# Mutating a nanobody against a Thermus scotoductus protein

A lone proline marks this binding site, the only loop residue on a surface otherwise made of strands. The target is a Thermus scotoductus protein annotated as Guanosine-3',5'-bis, possibly a single domain of it, and the binder is a nanobody. None of these binders has been made or assayed; structures and outcomes alike are computed.

Target sequence: MATLEVLAQDRAGLLRDVMQVVAEAGKSALGSETRILGPIARIRLRLIVQDGERESLVQAIKSVKSVQEVRWV

Starting nanobody: QVQLVESGGRLVQTGGSLRLSCAASGDTFSLLIVGWFRQAPGKEREFVAAILWNVGIAYYADSVAGRFTISRDNAKNTVALQMNSLKPEDTAIYYCAAVLSDDYTLRFDYWGQGTQVTVSS

Folding the sequences together gives this model.
């Protein structure tokens, strides 16, 4: 189990669009948390992923509108 | 724990420029967001600018957009605020502040002591 952290400019539909990418990758979040600070959103997702899947998921989520940083924490 | 120390505040004339610096020390690997806030006498503290530490993306208050630039210096542990076209309304104590990546909350919990900027007519 690993935690993925997304920093993005906040907007309507941000979490939905991130979760759509996660679902398209065949994953479900075991937990999620979103915090907002002004225009910045931090989304943390708990996921079960294999080591070989980590980078492709990061790149997929980076393609979501207004996402600025994605990393495993 | 991080410690933040501001420098560079001074008296300048209207229309002038000034560069503030914020030196971070301690657990700097945990920095997530570094920002600048200011407080004028008799007013509430207000947001000025912030930078995402790792990727360098910046955010600005409307009142300073186009005049101020926040950047991360080559030393990696310093953040600068370049202030151009200064107005008397920019007179304030300027504070550097930080959000750490390991904080449960997403808040500016770490603050410097401030540096005074005074813009004269």
């Amino acid at each position: 189990m690993a935690t993925l952290e997304v920093l993005a400019q906040d907007r309507a539909g941000l979490l939905r669009d991130v979760m759509q990418v996660v679902a398209e990758a065949g994953k479900s979040a075991l937990g999620s948390e979103t915090r907002i600070l002004g225009p910045i959103a931090r989304i943390r997702l708990r996921l079960i992923v294999q080591d070989g899947e980590r980078e492709s998921l990061v790149q997929a989520i980076k393609s979501v509108k207004s996402v600025q940083e994605v990393r495993w924490v | 724990q991080v410690q933040l120390v501001e420098s560079g505040g001074r008296l300048v004339q209207t229309g002038g420029s000034l560069r503030l610096s914020c030196a971070a020390s301690g657990d700097t690997f945990s920095l997530l967001i570094v920002g600048w806030f200011r407080q004028a006498p008799g007013k509430e503290r207000e947001f000025v600018a912030a930078i995402l530490w790792n990727v360098g993306i910046a955010y600005y208050a409307d009142s300073v957009a186009g005049r101020f630039t926040i950047s991360r210096d080559n030393a990696k542990n310093t953040v600068a605020l370049q202030m151009n076209s200064l107005k008397p309304e920019d007179t304030a104590i300027y504070y550097c502040a930080a959000v750490l990546s390991d904080d449960y909350t997403l808040r500016f919990d770490y603050w410097g002591q401030g540096t005074q900027v005074t813009v004269s007519s």

Numbering runs sequentially along each chain, without an antibody scheme. In the starting model, Leu32 and Ile33 of the binder's first binding loop, CDR1, rest on target Leu7 and Ile40. CDR2 covers target Gln68 and Glu69 and reaches Pro39 and Ile40. CDR3 makes backbone hydrogen bonds with target Arg42 and Arg44 and lies across Arg35, Ile36 and Leu37. Each mutant is built on and compared with the working design, the best sequence so far.

Mutant 1. Changing binder asparagine 54 to glutamine and tyrosine 59 to arginine sharply reduces predicted binding. Asn54 normally hydrogen bonds to target Glu69, while Tyr59 lies against target Pro39 and Ile40 and hydrogen bonds to Gln68. The mutant cannot be placed reliably on the target. Trading a ring for a charge beside nonpolar residues may be costly, but the two mutations cannot be separated.

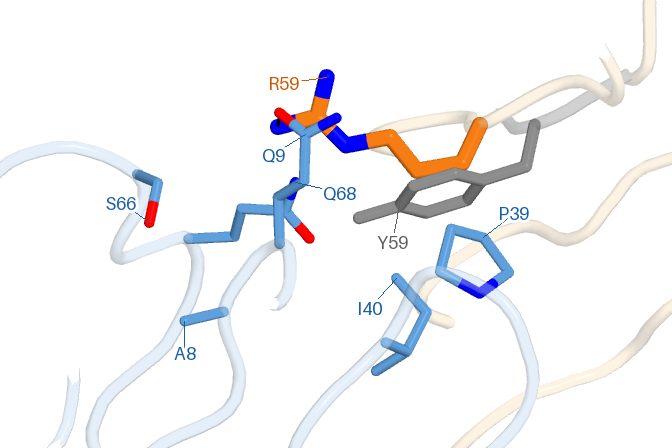
Tyrosine 59 to arginine near target Pro39, Ile40 and Gln68, with the old side chain gray, the new one orange and target residues blue. In every panel, a dashed line is a polar contact in that particular model; the description keeps to bonds found in a majority of the models.

Mutant 2. With phenylalanine 108 to tyrosine in CDR3, the nanobody is predicted to bind better. Either ring sits on target Leu37, but elsewhere binder Leu52 now reaches target Ile40, and binder Tyr59 reaches target Gln9. The added hydroxyl has no evident partner, so the gain may come from a small change in seating. Tyr108 is kept.

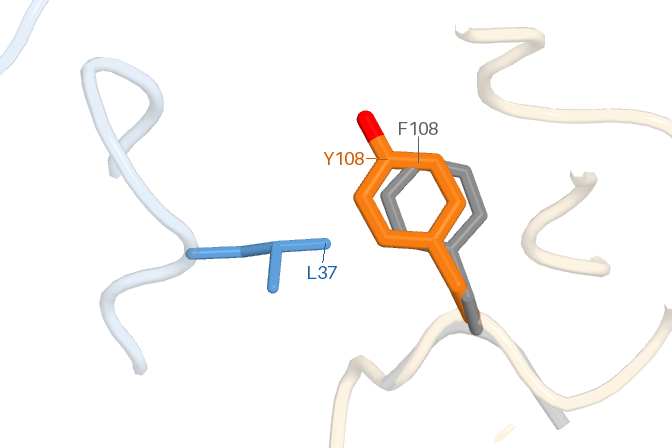
Phenylalanine 108 to tyrosine beside target Leu37.

Mutant 3. Predicted affinity decreases on mutating serine 101 to glutamate in CDR3. The carboxylate forms a salt bridge with target Arg71, but the backbone hydrogen bond to target Arg44 disappears, as does the bond from binder Asn54 to target Glu69. The new ion pair apparently fails to repay those losses, and Ser101 stays.

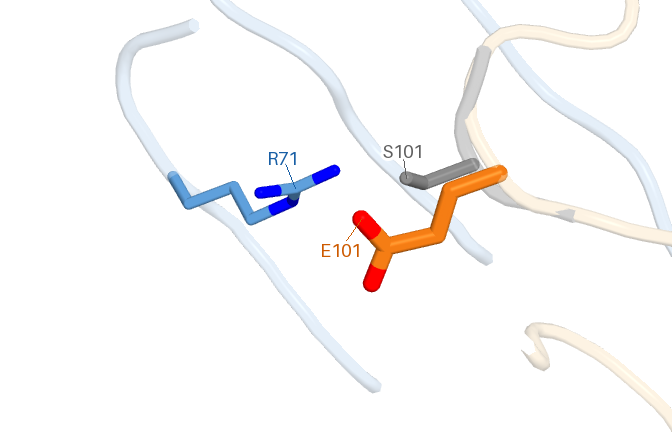
Serine 101 to glutamate beside target Arg71.

Mutant 4. Taking isoleucine 33 to phenylalanine in CDR1 makes the nanobody far less likely to bind, by the model. Ile33 nestles against target Ile40, whereas the mutant finds no dependable binding orientation. Both side chains are hydrophobic, so the likely problem is fitting a larger, rigid ring into that space.

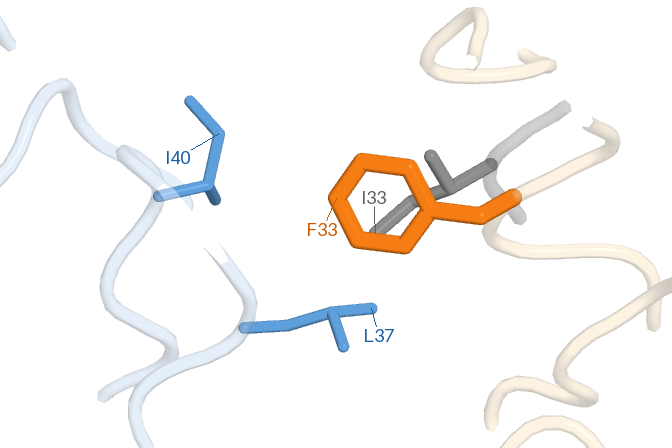
Isoleucine 33 to phenylalanine near target Leu37 and Ile40.

Mutant 5. The CDR3 mutation threonine 105 to glutamate outperforms the working design in silico. Threonine only grazes target Arg35, and glutamate grazes both Arg35 and Arg42. Such light contacts explain little, although an acid near these arginines should be electrostatically favorable. Glu105 is carried forward.

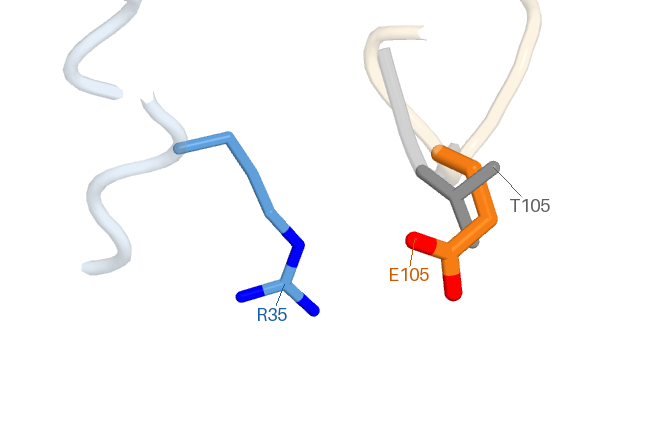
Threonine 105 to glutamate beside target Arg35.

Mutant 6. Mutating leucine 52 to aspartate in CDR2 causes a steep decrease in predicted affinity. The leucine fits against target Ile40 and Gln68; with aspartate, the model gives no trustworthy complex. A carboxylate is expensive to strip of water, and this partly nonpolar spot probably offers little in return.

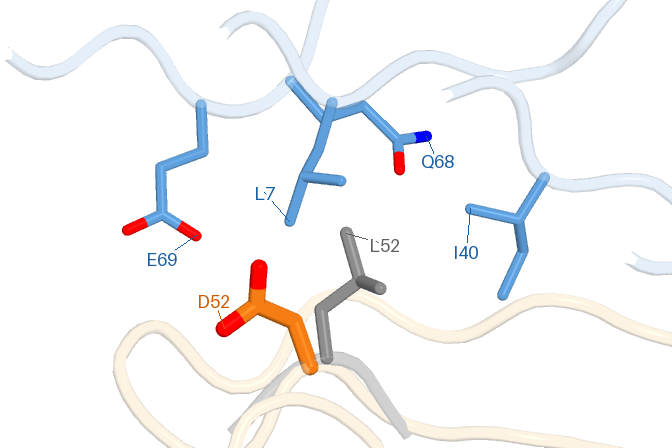
Leucine 52 to aspartate among target Leu7, Ile40, Gln68 and Glu69.

Mutant 7. With asparagine 54 to aspartate, the nanobody is predicted to bind worse. The shape hardly changes, but an amide that hydrogen bonds to target Glu69 becomes a negative charge beside that same acid. Binder Leu52 also loses touch with target Ile40. Charge repulsion is the natural reading.

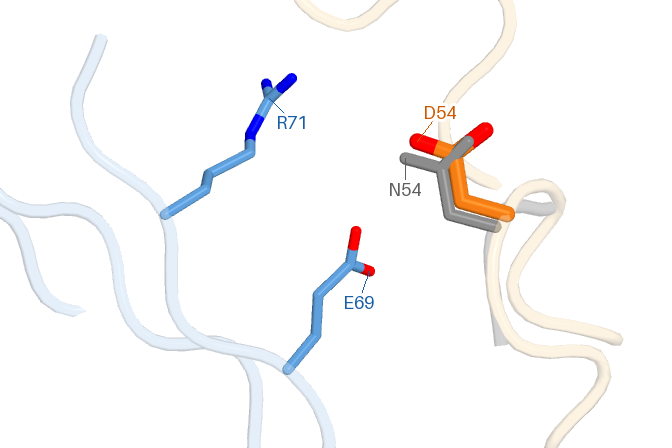
Asparagine 54 to aspartate near target Glu69 and Arg71.

Mutant 8. Pairing asparagine 54 to arginine with leucine 106 to phenylalanine improves predicted binding. Binder Arg54 forms a salt bridge with target Glu69 and lies along both it and Arg71, despite the latter's positive charge. In CDR3, Phe106 keeps leucine's contacts with target Arg35, Ile36, Leu37 and Arg42, and its broader ring extends to Leu7, Ile40 and Ala41. Charge pairing and fuller packing could each contribute, and both mutations enter the working design.

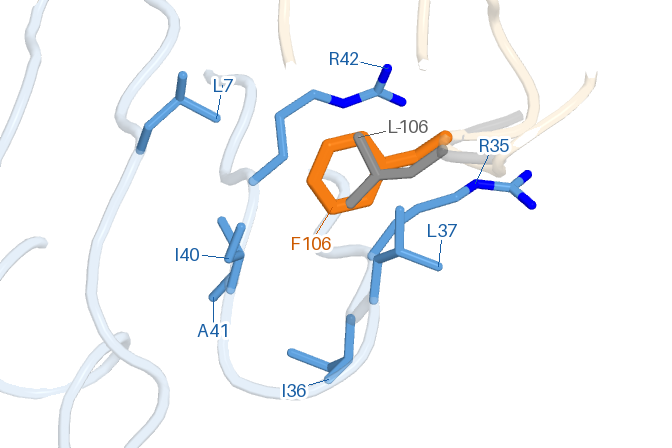
Leucine 106 to phenylalanine among target Leu7, Arg35, Ile36, Leu37, Ile40, Ala41 and Arg42.

Mutant 9. The change of binder tyrosine 108 to tryptophan underperforms in silico. The indole rests on target Leu37 just as tyrosine does, picking up no new partner for its extra bulk. The contacts leave the decline unexplained.

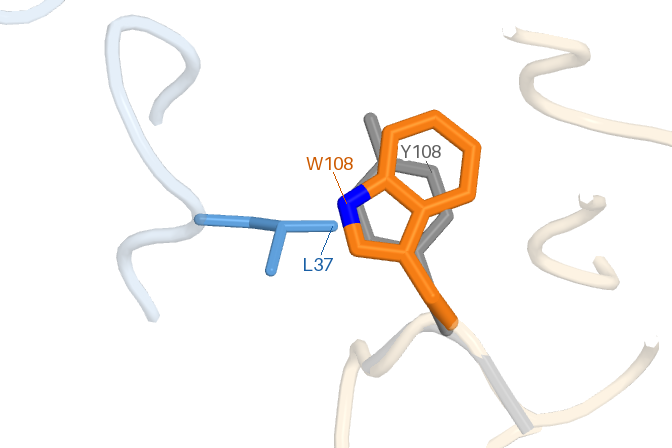
Tyrosine 108 to tryptophan beside target Leu37.

Mutant 10. Serine 101 to glutamate, now in a binder carrying Arg54 and Phe106, leaves predicted binding essentially unchanged. This time the salt bridge to target Arg71 forms while the backbone hydrogen bond to target Arg44 survives. That may be why the earlier penalty vanishes, but with no gain, serine is retained.

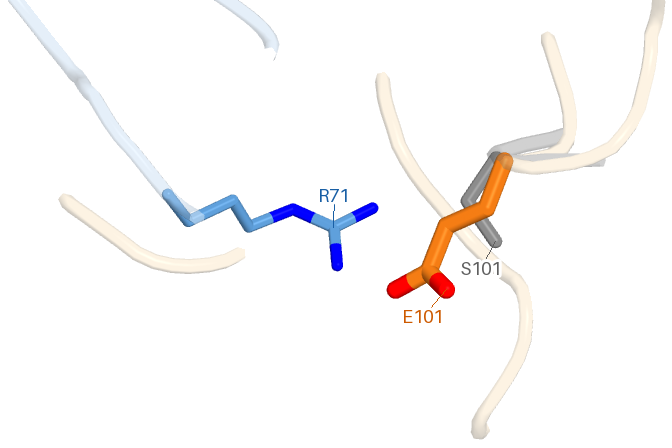
Serine 101 to glutamate, drawn with target Arg71.

Mutant 11. A binder combining glutamate 105 to proline and phenylalanine 106 to leucine is predicted to bind far worse. In the working design Glu105 by now forms a salt bridge with target Arg35, whereas proline makes no lasting contact. Leucine gives up target Leu7, Ile40 and Ala41. Either loss could matter, and proline may also constrain the CDR3 backbone.

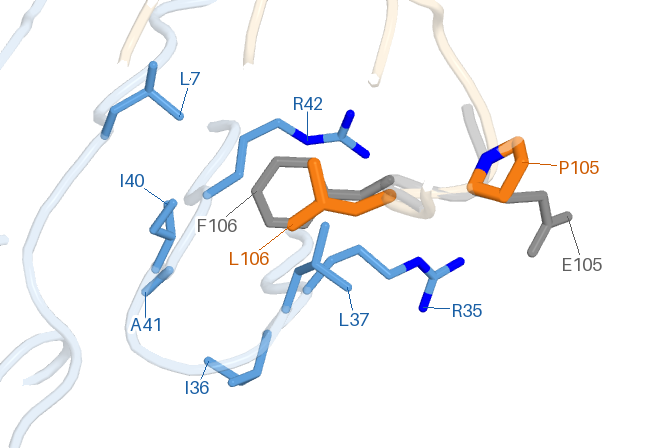
Glutamate 105 to proline and phenylalanine 106 to leucine near target Leu7, Arg35, Ile40 and Arg42.

Mutant 12. Introducing phenylalanine 29 to aspartate in CDR1 and isoleucine 57 to threonine in CDR2 increases predicted affinity. Neither residue at binder position 29 engages the target consistently. Thr57 stays against target Gln68, as isoleucine does, and adds a hydrogen bond, as suits a hydroxyl next to an amide. That is the visible gain, although an indirect effect of Asp29 cannot be excluded. Both are kept.

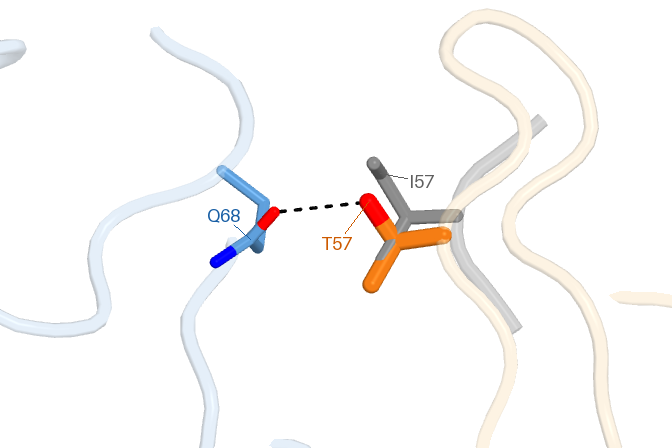
Isoleucine 57 to threonine beside target Gln68.

Mutant 13. Together, binder isoleucine 33 to valine and tyrosine 104 to glutamate make little difference to predicted affinity. Valine still meets target Ile40, and position 104 keeps its backbone hydrogen bond to target Arg42. Glu104 trades tyrosine's packing against target Arg35 for a salt bridge with Arg44, but also approaches the target's acidic Glu33. These effects may cancel, and neither mutation is adopted.

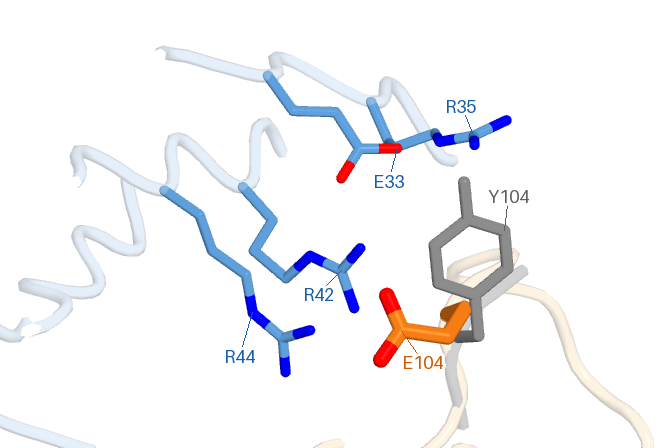
Tyrosine 104 to glutamate among target Glu33, Arg35, Arg42 and Arg44.

Mutant 14. With serine 101 to glutamate on the updated working design, the nanobody is about as likely to bind as before, by the model. Glu101 again pairs with target Arg71 and preserves the backbone bond to Arg44, and binder Tyr104 gains a backbone hydrogen bond to target Arg35. Such polar contacts may do little more than replace bonds to water. Ser101 remains.

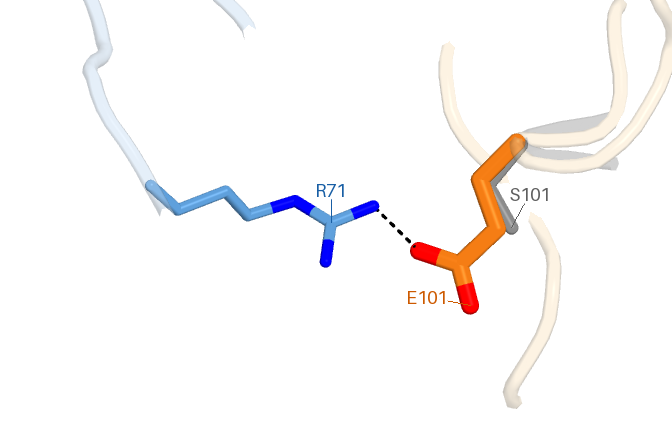
Serine 101 to glutamate near target Arg71.

Mutant 15. On its own, binder isoleucine 33 to valine leaves predicted binding about the same. The shorter side chain still touches target Ile40, although binder Phe106 loses contact with target Ala41. Position 33 seems to tolerate losing a carbon much better than gaining a ring. The working design keeps isoleucine.

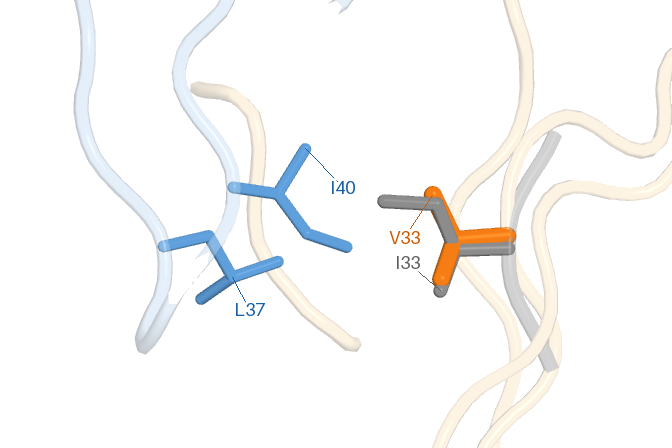
Isoleucine 33 to valine near target Leu37 and Ile40.

Mutant 16. Valine 99 to isoleucine plus arginine 107 to isoleucine, both in CDR3, reduces predicted binding. Ile99 settles against target Leu37, which valine only brushes, while position 107 stays at the fringe of that leucine. The contacts do not account for the loss; leaving a greasy side chain largely uncovered by the target is one possible cost.

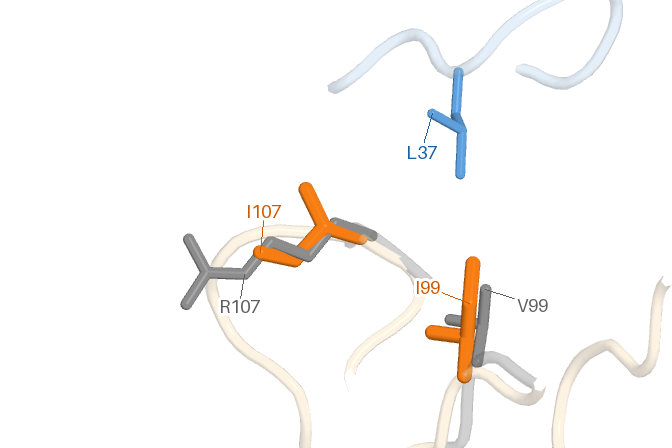
Valine 99 to isoleucine and arginine 107 to isoleucine around target Leu37.

Mutant 17. Changing binder arginine 54 to tryptophan greatly decreases predicted affinity. The salt bridge to target Glu69 and the packing along Glu69 and Arg71 give way to a glancing touch on Glu69. Taken with the aspartate result, this suggests that the position needs a polar partner for the target's carboxylate, and that bulk is no substitute.

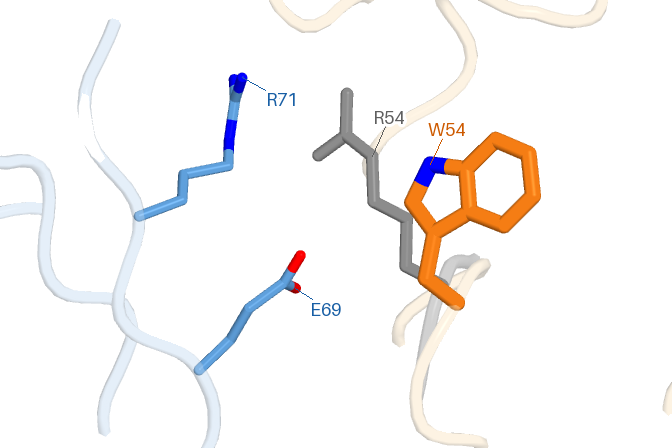
Arginine 54 to tryptophan near target Glu69 and Arg71.

Mutant 18. The binder with glutamate 105 to serine and phenylalanine 106 to leucine underperforms in silico. Ser105 makes a backbone hydrogen bond to target Arg42 but forfeits the salt bridge with Arg35, and leucine again falls short of target Leu7, Ile40 and Ala41. The penalty is milder than in mutant 11, perhaps because serine suits the backbone better than proline, though the working design also differs.

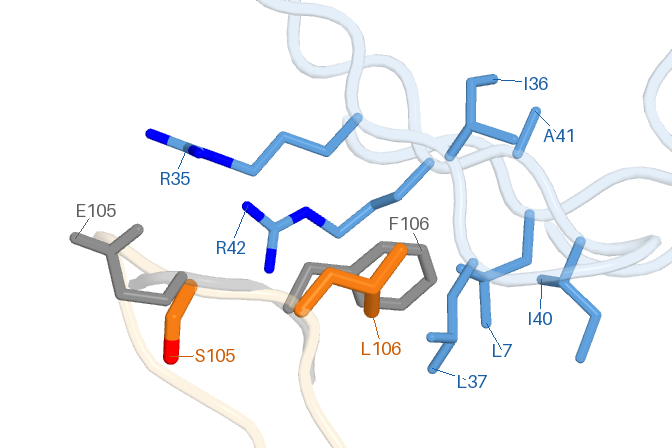
Glutamate 105 to serine and phenylalanine 106 to leucine near target Leu7, Arg35, Ile40 and Arg42.

Mutant 19. After mutating phenylalanine 106 to alanine, the nanobody is predicted to bind much worse. Alanine retains target Arg35 and Arg42 but loses Leu7, Ile36, Leu37, Ile40 and Ala41. Binder Phe47, Leu52 and Val99 gain contacts with target Pro39, Leu7 and Leu37, respectively, without making up the difference. As a single mutation, this is the clearest evidence that covering the hydrophobic patch from position 106 matters.

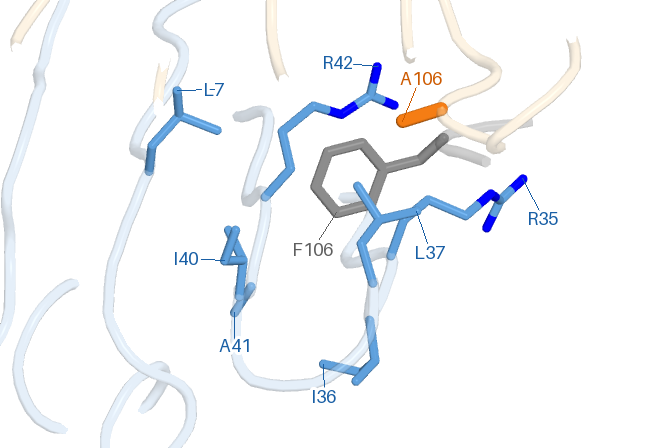
Phenylalanine 106 to alanine among target Leu7, Arg35, Ile36, Leu37, Ile40, Ala41 and Arg42.

The best design overall is mutant 12, which is predicted to bind far better than the starting nanobody. It differs from the start by Asp29, Arg54, Thr57, Glu105, Phe106 and Tyr108, and its interface is modelled with confidence.

Final nanobody: QVQLVESGGRLVQTGGSLRLSCAASGDTDSLLIVGWFRQAPGKEREFVAAILWRVGTAYYADSVAGRFTISRDNAKNTVALQMNSLKPEDTAIYYCAAVLSDDYEFRYDYWGQGTQVTVSS

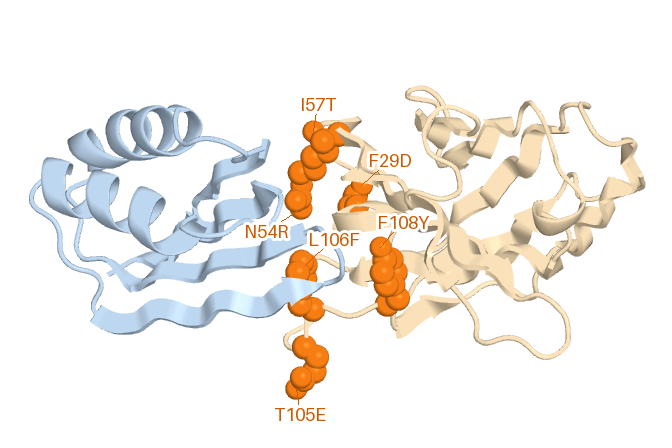
The final complex, with the target pale blue, the binder pale orange and side chains that differ from the start as orange spheres.

Against this target, the predictions favor a well-fitted hydrophobic center. Phenylalanine at binder position 106 covers the patch around target Leu7, Ile36, Leu37, Ile40 and Ala41. It is supported by isoleucine or valine at binder position 33, leucine at 52 and tyrosine at 108, which does better than either phenylalanine or tryptophan. Binder Tyr59, over target Pro39 and Ile40, looks worth keeping, although it is never mutated alone.

Around that center, the predictions favor matched polar groups: glutamate at binder position 105 near target Arg35, arginine at 54 against target Glu69, and threonine at 57 beside target Gln68, with the caveat that the last two arrive alongside other mutations. They also favor preserving CDR3's backbone hydrogen bonds to target Arg42 and Arg44. In the binder they disfavor aspartate at 52 or 54, tryptophan at 54, phenylalanine at 33 and a smaller side chain at 106. An additional salt bridge is not automatically useful, since the one from binder position 101 to target Arg71 never improves predicted binding.